Designing a nanobody against a DUF6883 domain-containing protein

A tryptophan on a helix was the most distinctive residue of the site on this target, a DUF6883 domain-containing protein from Betaproteobacteria. Its broad indole ring offered both a surface for packing and an NH for hydrogen bonding. All structures and mutation effects described here were computed, not measured.

The target sequence: MLLPNIERASIDVTKLTGYVLNSTHPEGRHKARVFLSALGVTAADGEWLANTILSSLWKSDALLQNDTNWGAIYRVDMEVVRGHRCAKVRTGWLCTDEMAKLVTCFVIGECNETT

The starting nanobody: QVQLVETGGGLVQPGGSLRLSCTASGFTISNYYMYWVRQAPGKGLEWLSGIEGGSGDISYARSVKGRFTISRDNAKNTLYLQMNSLQPDDTAVYFCVKISYDRRRYTTSAYWGQGTQVTVSS

Co-folded model of the target and the binder:
Amino acid sequence: MLLPNIERASIDVTKLTGYVLNSTHPEGRHKARVFLSALGVTAADGEWLANTILSSLWKSDALLQNDTNWGAIYRVDMEVVRGHRCAKVRTGWLCTDEMAKLVTCFVIGECNETT
Amino acid sequence: QVQLVETGGGLVQPGGSLRLSCTASGFTISNYYMYWVRQAPGKGLEWLSGIEGGSGDISYARSVKGRFTISRDNAKNTLYLQMNSLQPDDTAVYFCVKISYDRRRYTTSAYWGQGTQVTVSS
């Protein structure tokens, strides 16, 4: 099933470049290291990654994780391809009555035979 | 200004076929991501198929791959969904959707048609 408010989904690219893809961030560096090794993606690719996630979102199932007073948290796993590389990427979304915002993003594995 | 009008829905028996049409006005369909999405009674939205605006690449949800075929006629500014081997669980309202990605703001927006009802019943 589609992410709630998918048509108003948005990504703050500075959360990608400053955290998830930031090799010097105290916590985010571990995610950044895996993005580099799996896909060759760095902080310079934050805009590319954001646009790739948005386009893949429509083709992916959303799974409710938590229901909170701030909104519902959904998990959307997707395959991300760059050149000859492919990775499974887990995304987390905060869905409100008005929008859906990316709140987490990291590589969980390779795109392989388990499909 | 932007309008999407779906036609071609109706009642069909299990195993039957239907062809849905979506005529667009106010924009050129070959320049945009165009999707078919359905909503079964009491269920959420399900993405079925799409044509990418830039590349023209076509994709299908696993649930319909091999049975449904998306296509377009650019001269008529019309998107199609050929549906074969229909079963009762294909009963839904089928929507044509125009997707715009704002690549500078990293947002998405969608325009929906009114939908067309497909009912598969013996």

Numbering ran sequentially along each chain, not by an antibody scheme. In the starting model, the binder's Tyr35 (CDR1), Ile99 and Ala110 (CDR3), and Trp47 and Trp112 (framework) surrounded target Trp58. Binder Leu45, Tyr106 and Thr108 formed backbone hydrogen bonds with target Leu2, Ile11 and Ala9, respectively. Each step mutated the best design so far and was judged against it.

The first step was Tyr35→Arg, and predicted engagement of the target waned. The tyrosine had rested against target Trp58, whereas the variant could not be placed reliably. A flexible, charged side chain was probably a poor substitute for that ring, and the starting design stayed.

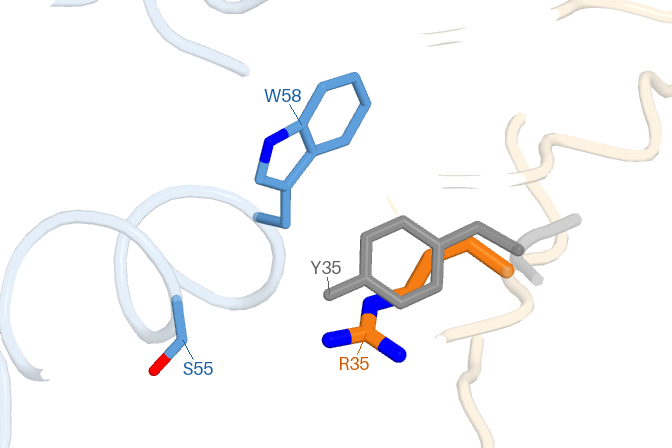
Tyr35→Arg, with the old side chain in gray, the new one in orange, and target Ser55 and Trp58 in blue. Dashes in these pictures mark polar contacts in a single prediction; the text counts only contacts that most of the models share.

Step 2, Glu52→Met in CDR2, made the binder stick less tightly in the prediction. The glutamate had only grazed target Lys59, and the variant's position was uncertain, so contacts explained little. The loss of a negative charge near the lysine may have mattered.

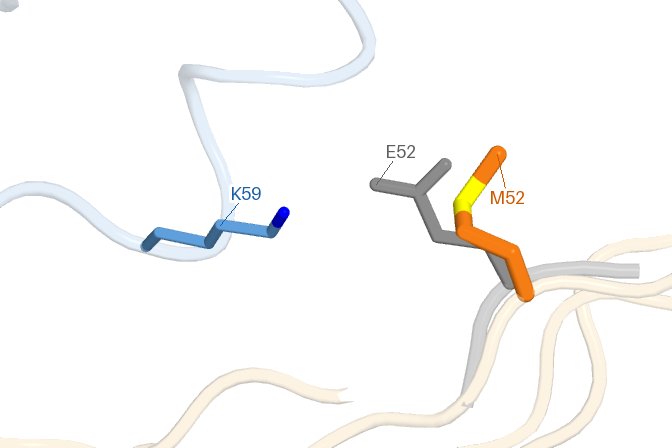
Glu52→Met near target Lys59, with the variant overlaid on the earlier pose.

For Tyr101→Thr with Ala110→Arg, both in CDR3, binding was expected to fall sharply. Binder Tyr101 had covered target Leu54 and Ser55, and the alanine had sat against target Trp58. No dependable complex emerged, and either the lost ring or the added bulk and charge could have been responsible.

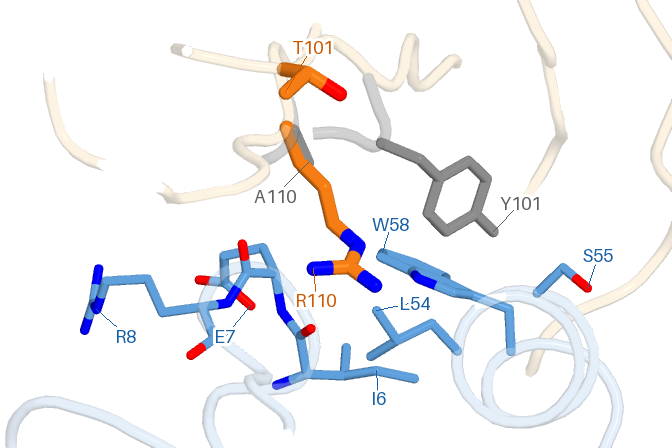
Tyr101→Thr and Ala110→Arg, overlaid on the earlier pose, with target Glu7, Leu54, Ser55 and Trp58.

Given Tyr35→Asp in step 4, the binder was predicted to bind worse. Its placement was again unresolved. Both a positive and a negative residue had now fared poorly here, suggesting that the surface of target Trp58 preferred an uncharged neighbor.

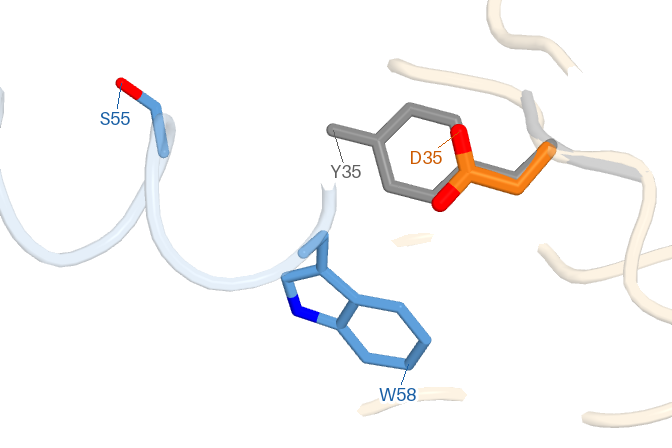
Tyr35→Asp, overlaid on the earlier pose, beside target Ser55 and Trp58.

With Glu52→Pro, modelled engagement weakened. There was no trustworthy structure to inspect. Like methionine, proline removed the charge near target Lys59, and it may also have strained the CDR2 backbone.

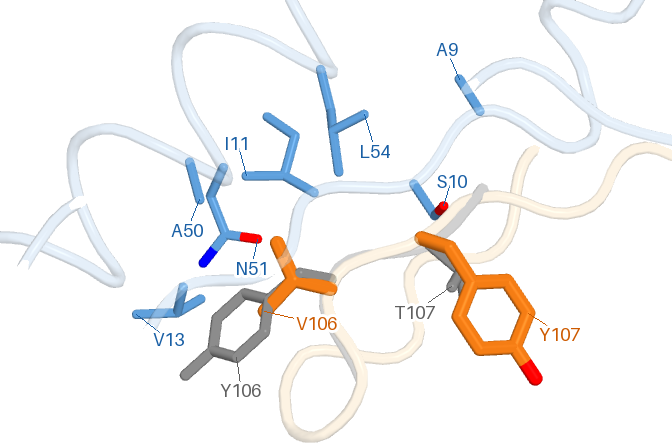
Glu52→Pro beside target Lys59.

Step 6 paired Tyr106→Val with Thr107→Tyr in CDR3, and the binder's predicted grip loosened. Besides its backbone bond, binder Tyr106 had touched target Ile11, Val13, Glu47, Ala50 and Asn51 and hydrogen-bonded to that glutamate, while binder Thr107 had met target Ser10. Valine probably could not span so wide a patch, but without a clear pose or separate variants, neither mutation could be blamed alone.

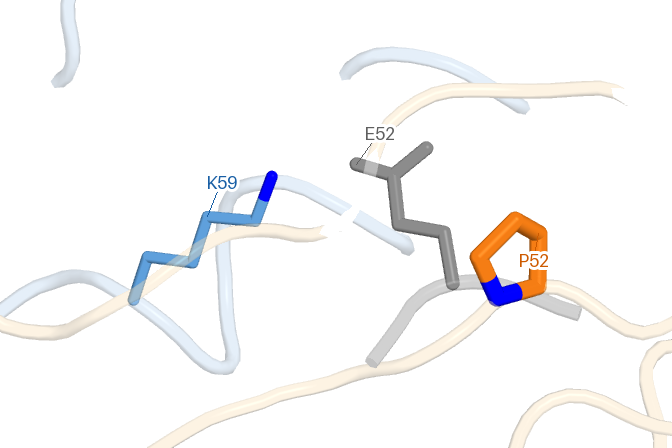
Tyr106→Val and Thr107→Tyr with target Ser10, Ile11, Val13, Ala50 and Asn51.

For Thr108→Ile in CDR3, binding was expected to hold about level. Isoleucine kept the contact with target Leu54 and reached target Glu7 and Trp58, but the backbone bond to target Ala9 disappeared, as did the packing of binder Tyr106 against target Ile11. Gains and losses apparently cancelled, and the starting design remained the best so far.

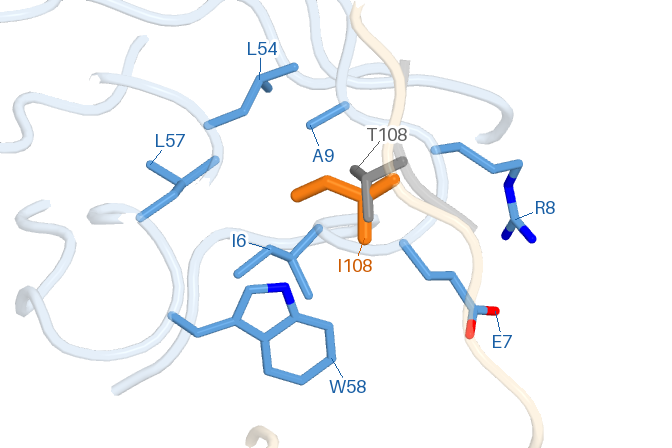
Thr108→Ile among target Glu7, Ala9, Leu54 and Trp58.

Given Tyr35→Ile and Ala110→Lys in step 8, the binder was predicted to bind far worse. Both original residues had touched target Trp58, and the variant found no convincing fit. As in step 3, a long cation had replaced the small alanine, which hinted at crowding, although neither step tested that change alone.

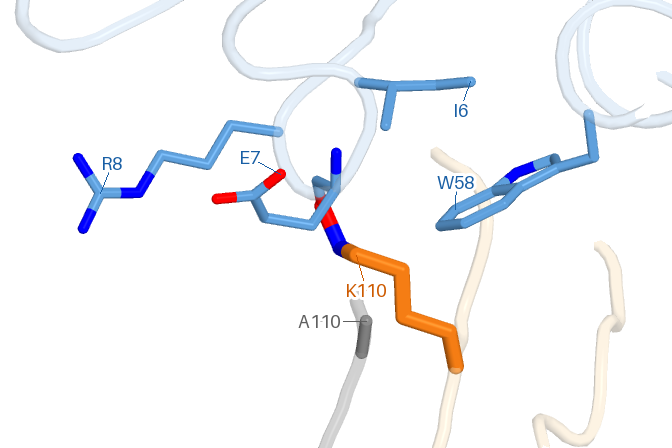
Ala110→Lys with target Ile6, Glu7, Arg8 and Trp58.

Put simply, Tyr101→Phe made the modelled binder stick more tightly. The ring still lay against target Leu54 and Ser55 and now reached target Trp58 too, perhaps because shedding the hydroxyl let it settle into this largely nonpolar patch. Elsewhere, binder Ser59 gained a hydrogen bond to target Lys59, and binder Trp47 lost contact with target Leu2. Phe101 was carried forward.

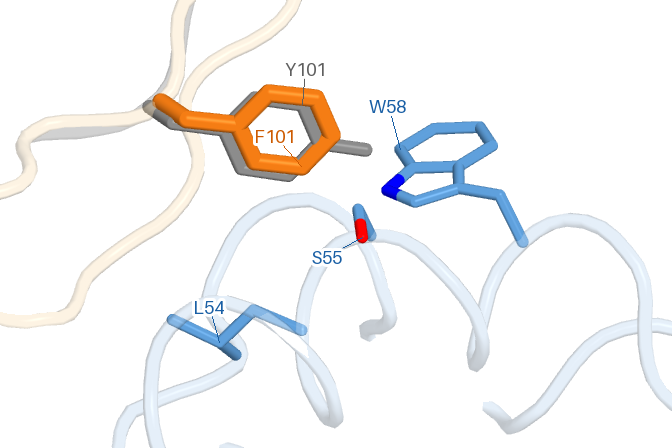
Tyr101→Phe with target Leu54, Ser55 and Trp58.

For Arg103→Phe in CDR3, step 10, binding was expected to fall. Both side chains lay against target Asn51, so the contacts did not explain the difference. The polar amide may simply have suited arginine better, and the arginine stayed.

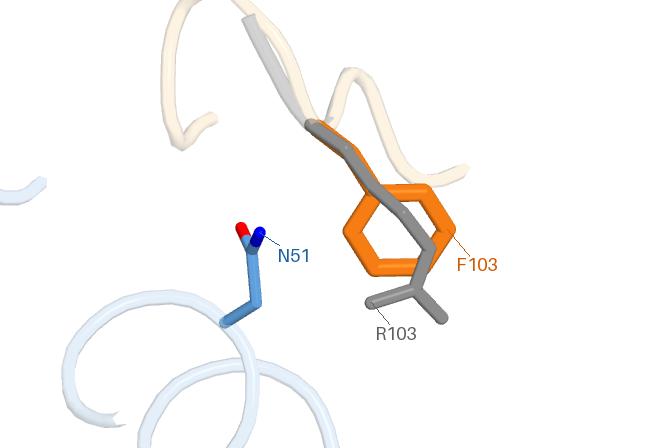
Arg103→Phe beside target Asn51.

Predicted engagement by the Thr108→Ser variant intensified. Where threonine had made a backbone bond with target Ala9, serine hydrogen-bonded to target Trp58. Dropping the methyl group while keeping the hydroxyl plausibly allowed a closer approach to the tryptophan. Ser108 joined Phe101 in the best design so far.

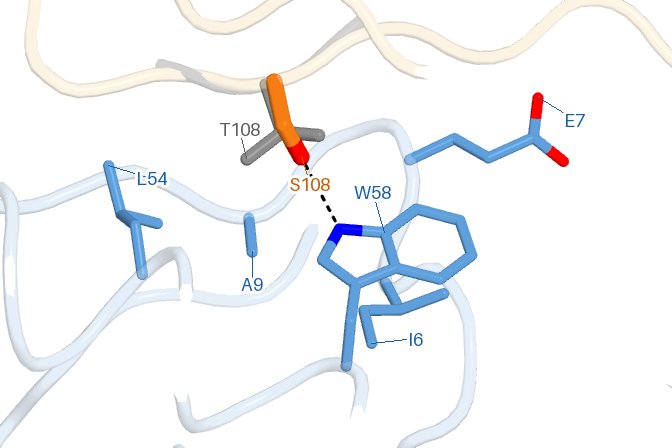
Thr108→Ser with target Ala9, Leu54 and Trp58.

Given Tyr106→Leu in step 12, the binder was expected to bind worse. Leucine still touched target Val13 and Ala50 but lost target Ile11, Glu47 and Asn51, hydrogen bonds included, and binder Phe101 slipped off target Leu54. A purely aliphatic side chain seemed to serve only the nonpolar part of a mixed patch, and it was not kept.

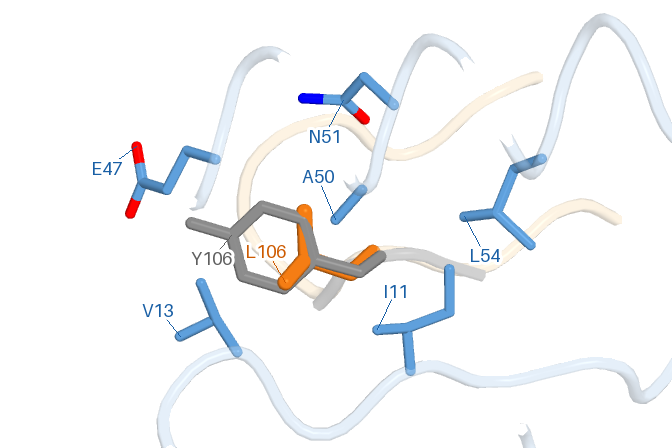
Tyr106→Leu with target Ile11, Val13, Glu47, Ala50 and Asn51.

Together, Tyr35→Phe and Arg103→Gln made the binder stick much less tightly in the prediction. The old residues had met target Trp58 and Asn51, respectively, and the new ones could not be located with confidence. Removing a hydroxyl and a charge looked mild, and the contacts left the size of the drop unexplained.

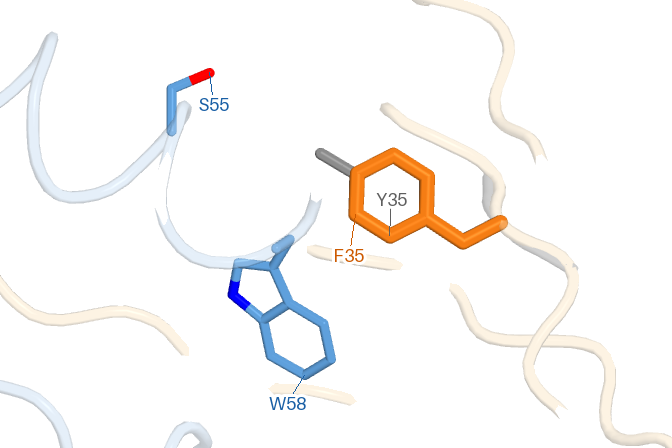
Tyr35→Phe beside target Ser55 and Trp58.

For Ile99→His, step 14, binding was expected to fall steeply. Isoleucine had given target Trp58 a hydrocarbon surface to lean on. The variant yielded no reliable arrangement, but a polar, flat imidazole presumably matched neither the shape nor the chemistry of that spot.

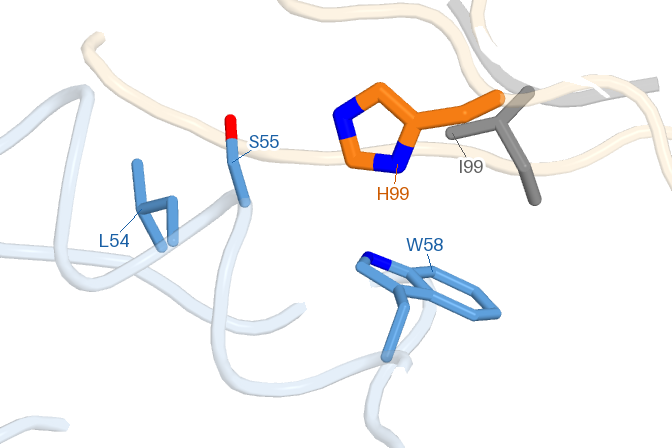
Ile99→His with target Leu54, Ser55 and Trp58.

Step 15 combined Tyr35→Ile with Tyr106→His, and computed engagement strengthened. Isoleucine maintained the packing against target Trp58. Histidine kept contact with target Val13, Glu47 and Ala50, and traded the hydrogen bonds to target Ile11 and Glu47 for one to target Asn51, as suited a ring with polar edges.

The surrounding interface shifted as well. Binder Tyr33 reached target Trp58 and binder Val37 and Trp47 met target Leu2, while binder Thr107 left target Ser10 and binder Trp112 left target Trp58. Both mutations were carried forward, and neither could take sole credit. Since Ile35 was tolerated here, Lys110 became the likelier culprit in step 8, though the backgrounds differed.

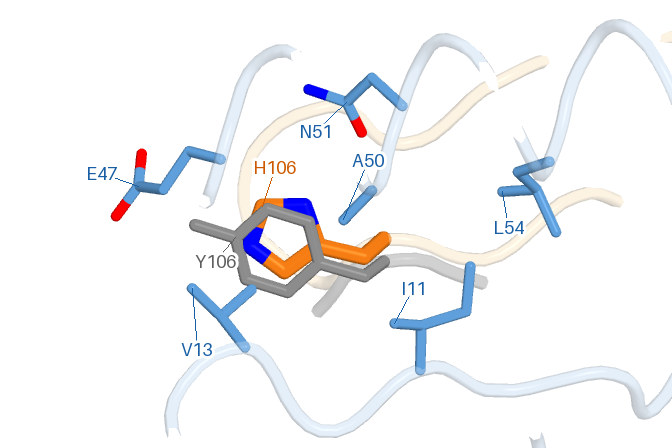
Tyr106→His with target Val13, Glu47, Ala50 and Asn51.

Given His106→Met and Ser108→Met, the binder was predicted to bind far worse. The replaced residues had hydrogen-bonded to target Asn51 and Trp58, respectively, and no credible complex was found without them. Methionine is a poor hydrogen-bond partner and much longer than serine, so lost polarity or crowding could have contributed.

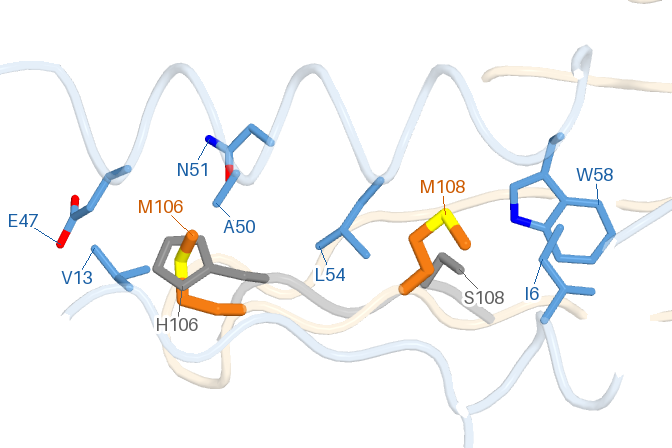
His106→Met and Ser108→Met with target Val13, Glu47, Asn51 and Trp58.

Step 17, His106→Phe with Ser108→Val, greatly loosened the binder's predicted grip. These side chains were closer in shape to the ones they replaced, but could offer no hydrogen bond to target Asn51 or Trp58. The pose was uncertain, yet this step and the previous one suggested that polarity mattered at one or both positions. Neither pair was kept.

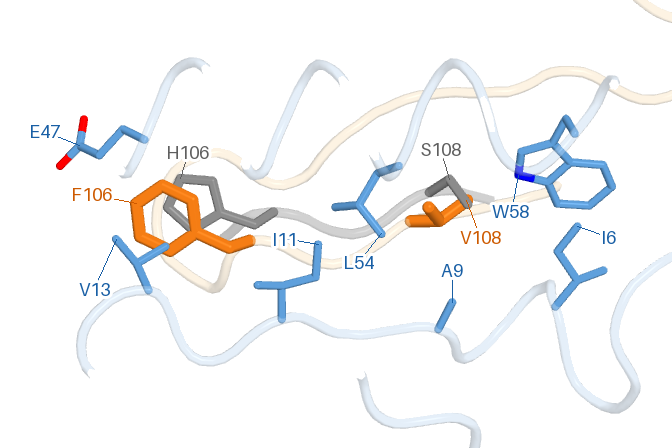
His106→Phe and Ser108→Val with target Val13, Glu47, Leu54 and Trp58.

The best design overall came from step 15. It carried Tyr35→Ile, Tyr101→Phe, Tyr106→His and Thr108→Ser, had a confidently modelled interface, and was predicted to bind far better than the start.

The final sequence: QVQLVETGGGLVQPGGSLRLSCTASGFTISNYYMIWVRQAPGKGLEWLSGIEGGSGDISYARSVKGRFTISRDNAKNTLYLQMNSLQPDDTAVYFCVKISFDRRRHTSSAYWGQGTQVTVSS

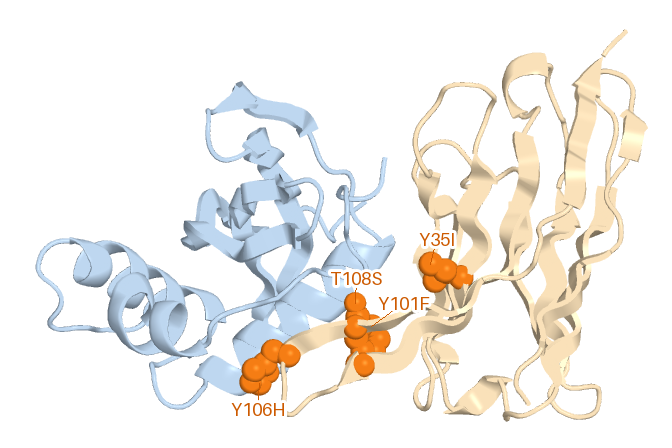
The final complex, with the target in pale blue, the binder in pale orange, and the side chains that differ from the start as orange spheres.

Above all, the predictions favored a close, uncharged enclosure for target Trp58. The binder built it from aromatic Tyr33, Trp47 and Phe101, aliphatic Ile35 and Ile99, a small Ala110, and a small, hydrogen-bonding Ser108. On the mixed patch of target Val13, Glu47, Ala50 and Asn51, they favored a ring able to hydrogen-bond at binder position 106, with arginine retained at 103. Around these sites, binder Glu52 formed a salt bridge with target Lys59, binder Trp112 hydrogen-bonded to target Glu7, and binder Leu45 kept its backbone bond to target Leu2, though the two framework residues were never varied.

On the binder, the predictions argued against charge at 35, histidine at 99, phenylalanine at 103, leucine at 106, and giving up the glutamate at 52. With less certainty, because the evidence came from paired mutations, they also argued against long cations at 110 and against making 106 and 108 nonpolar together.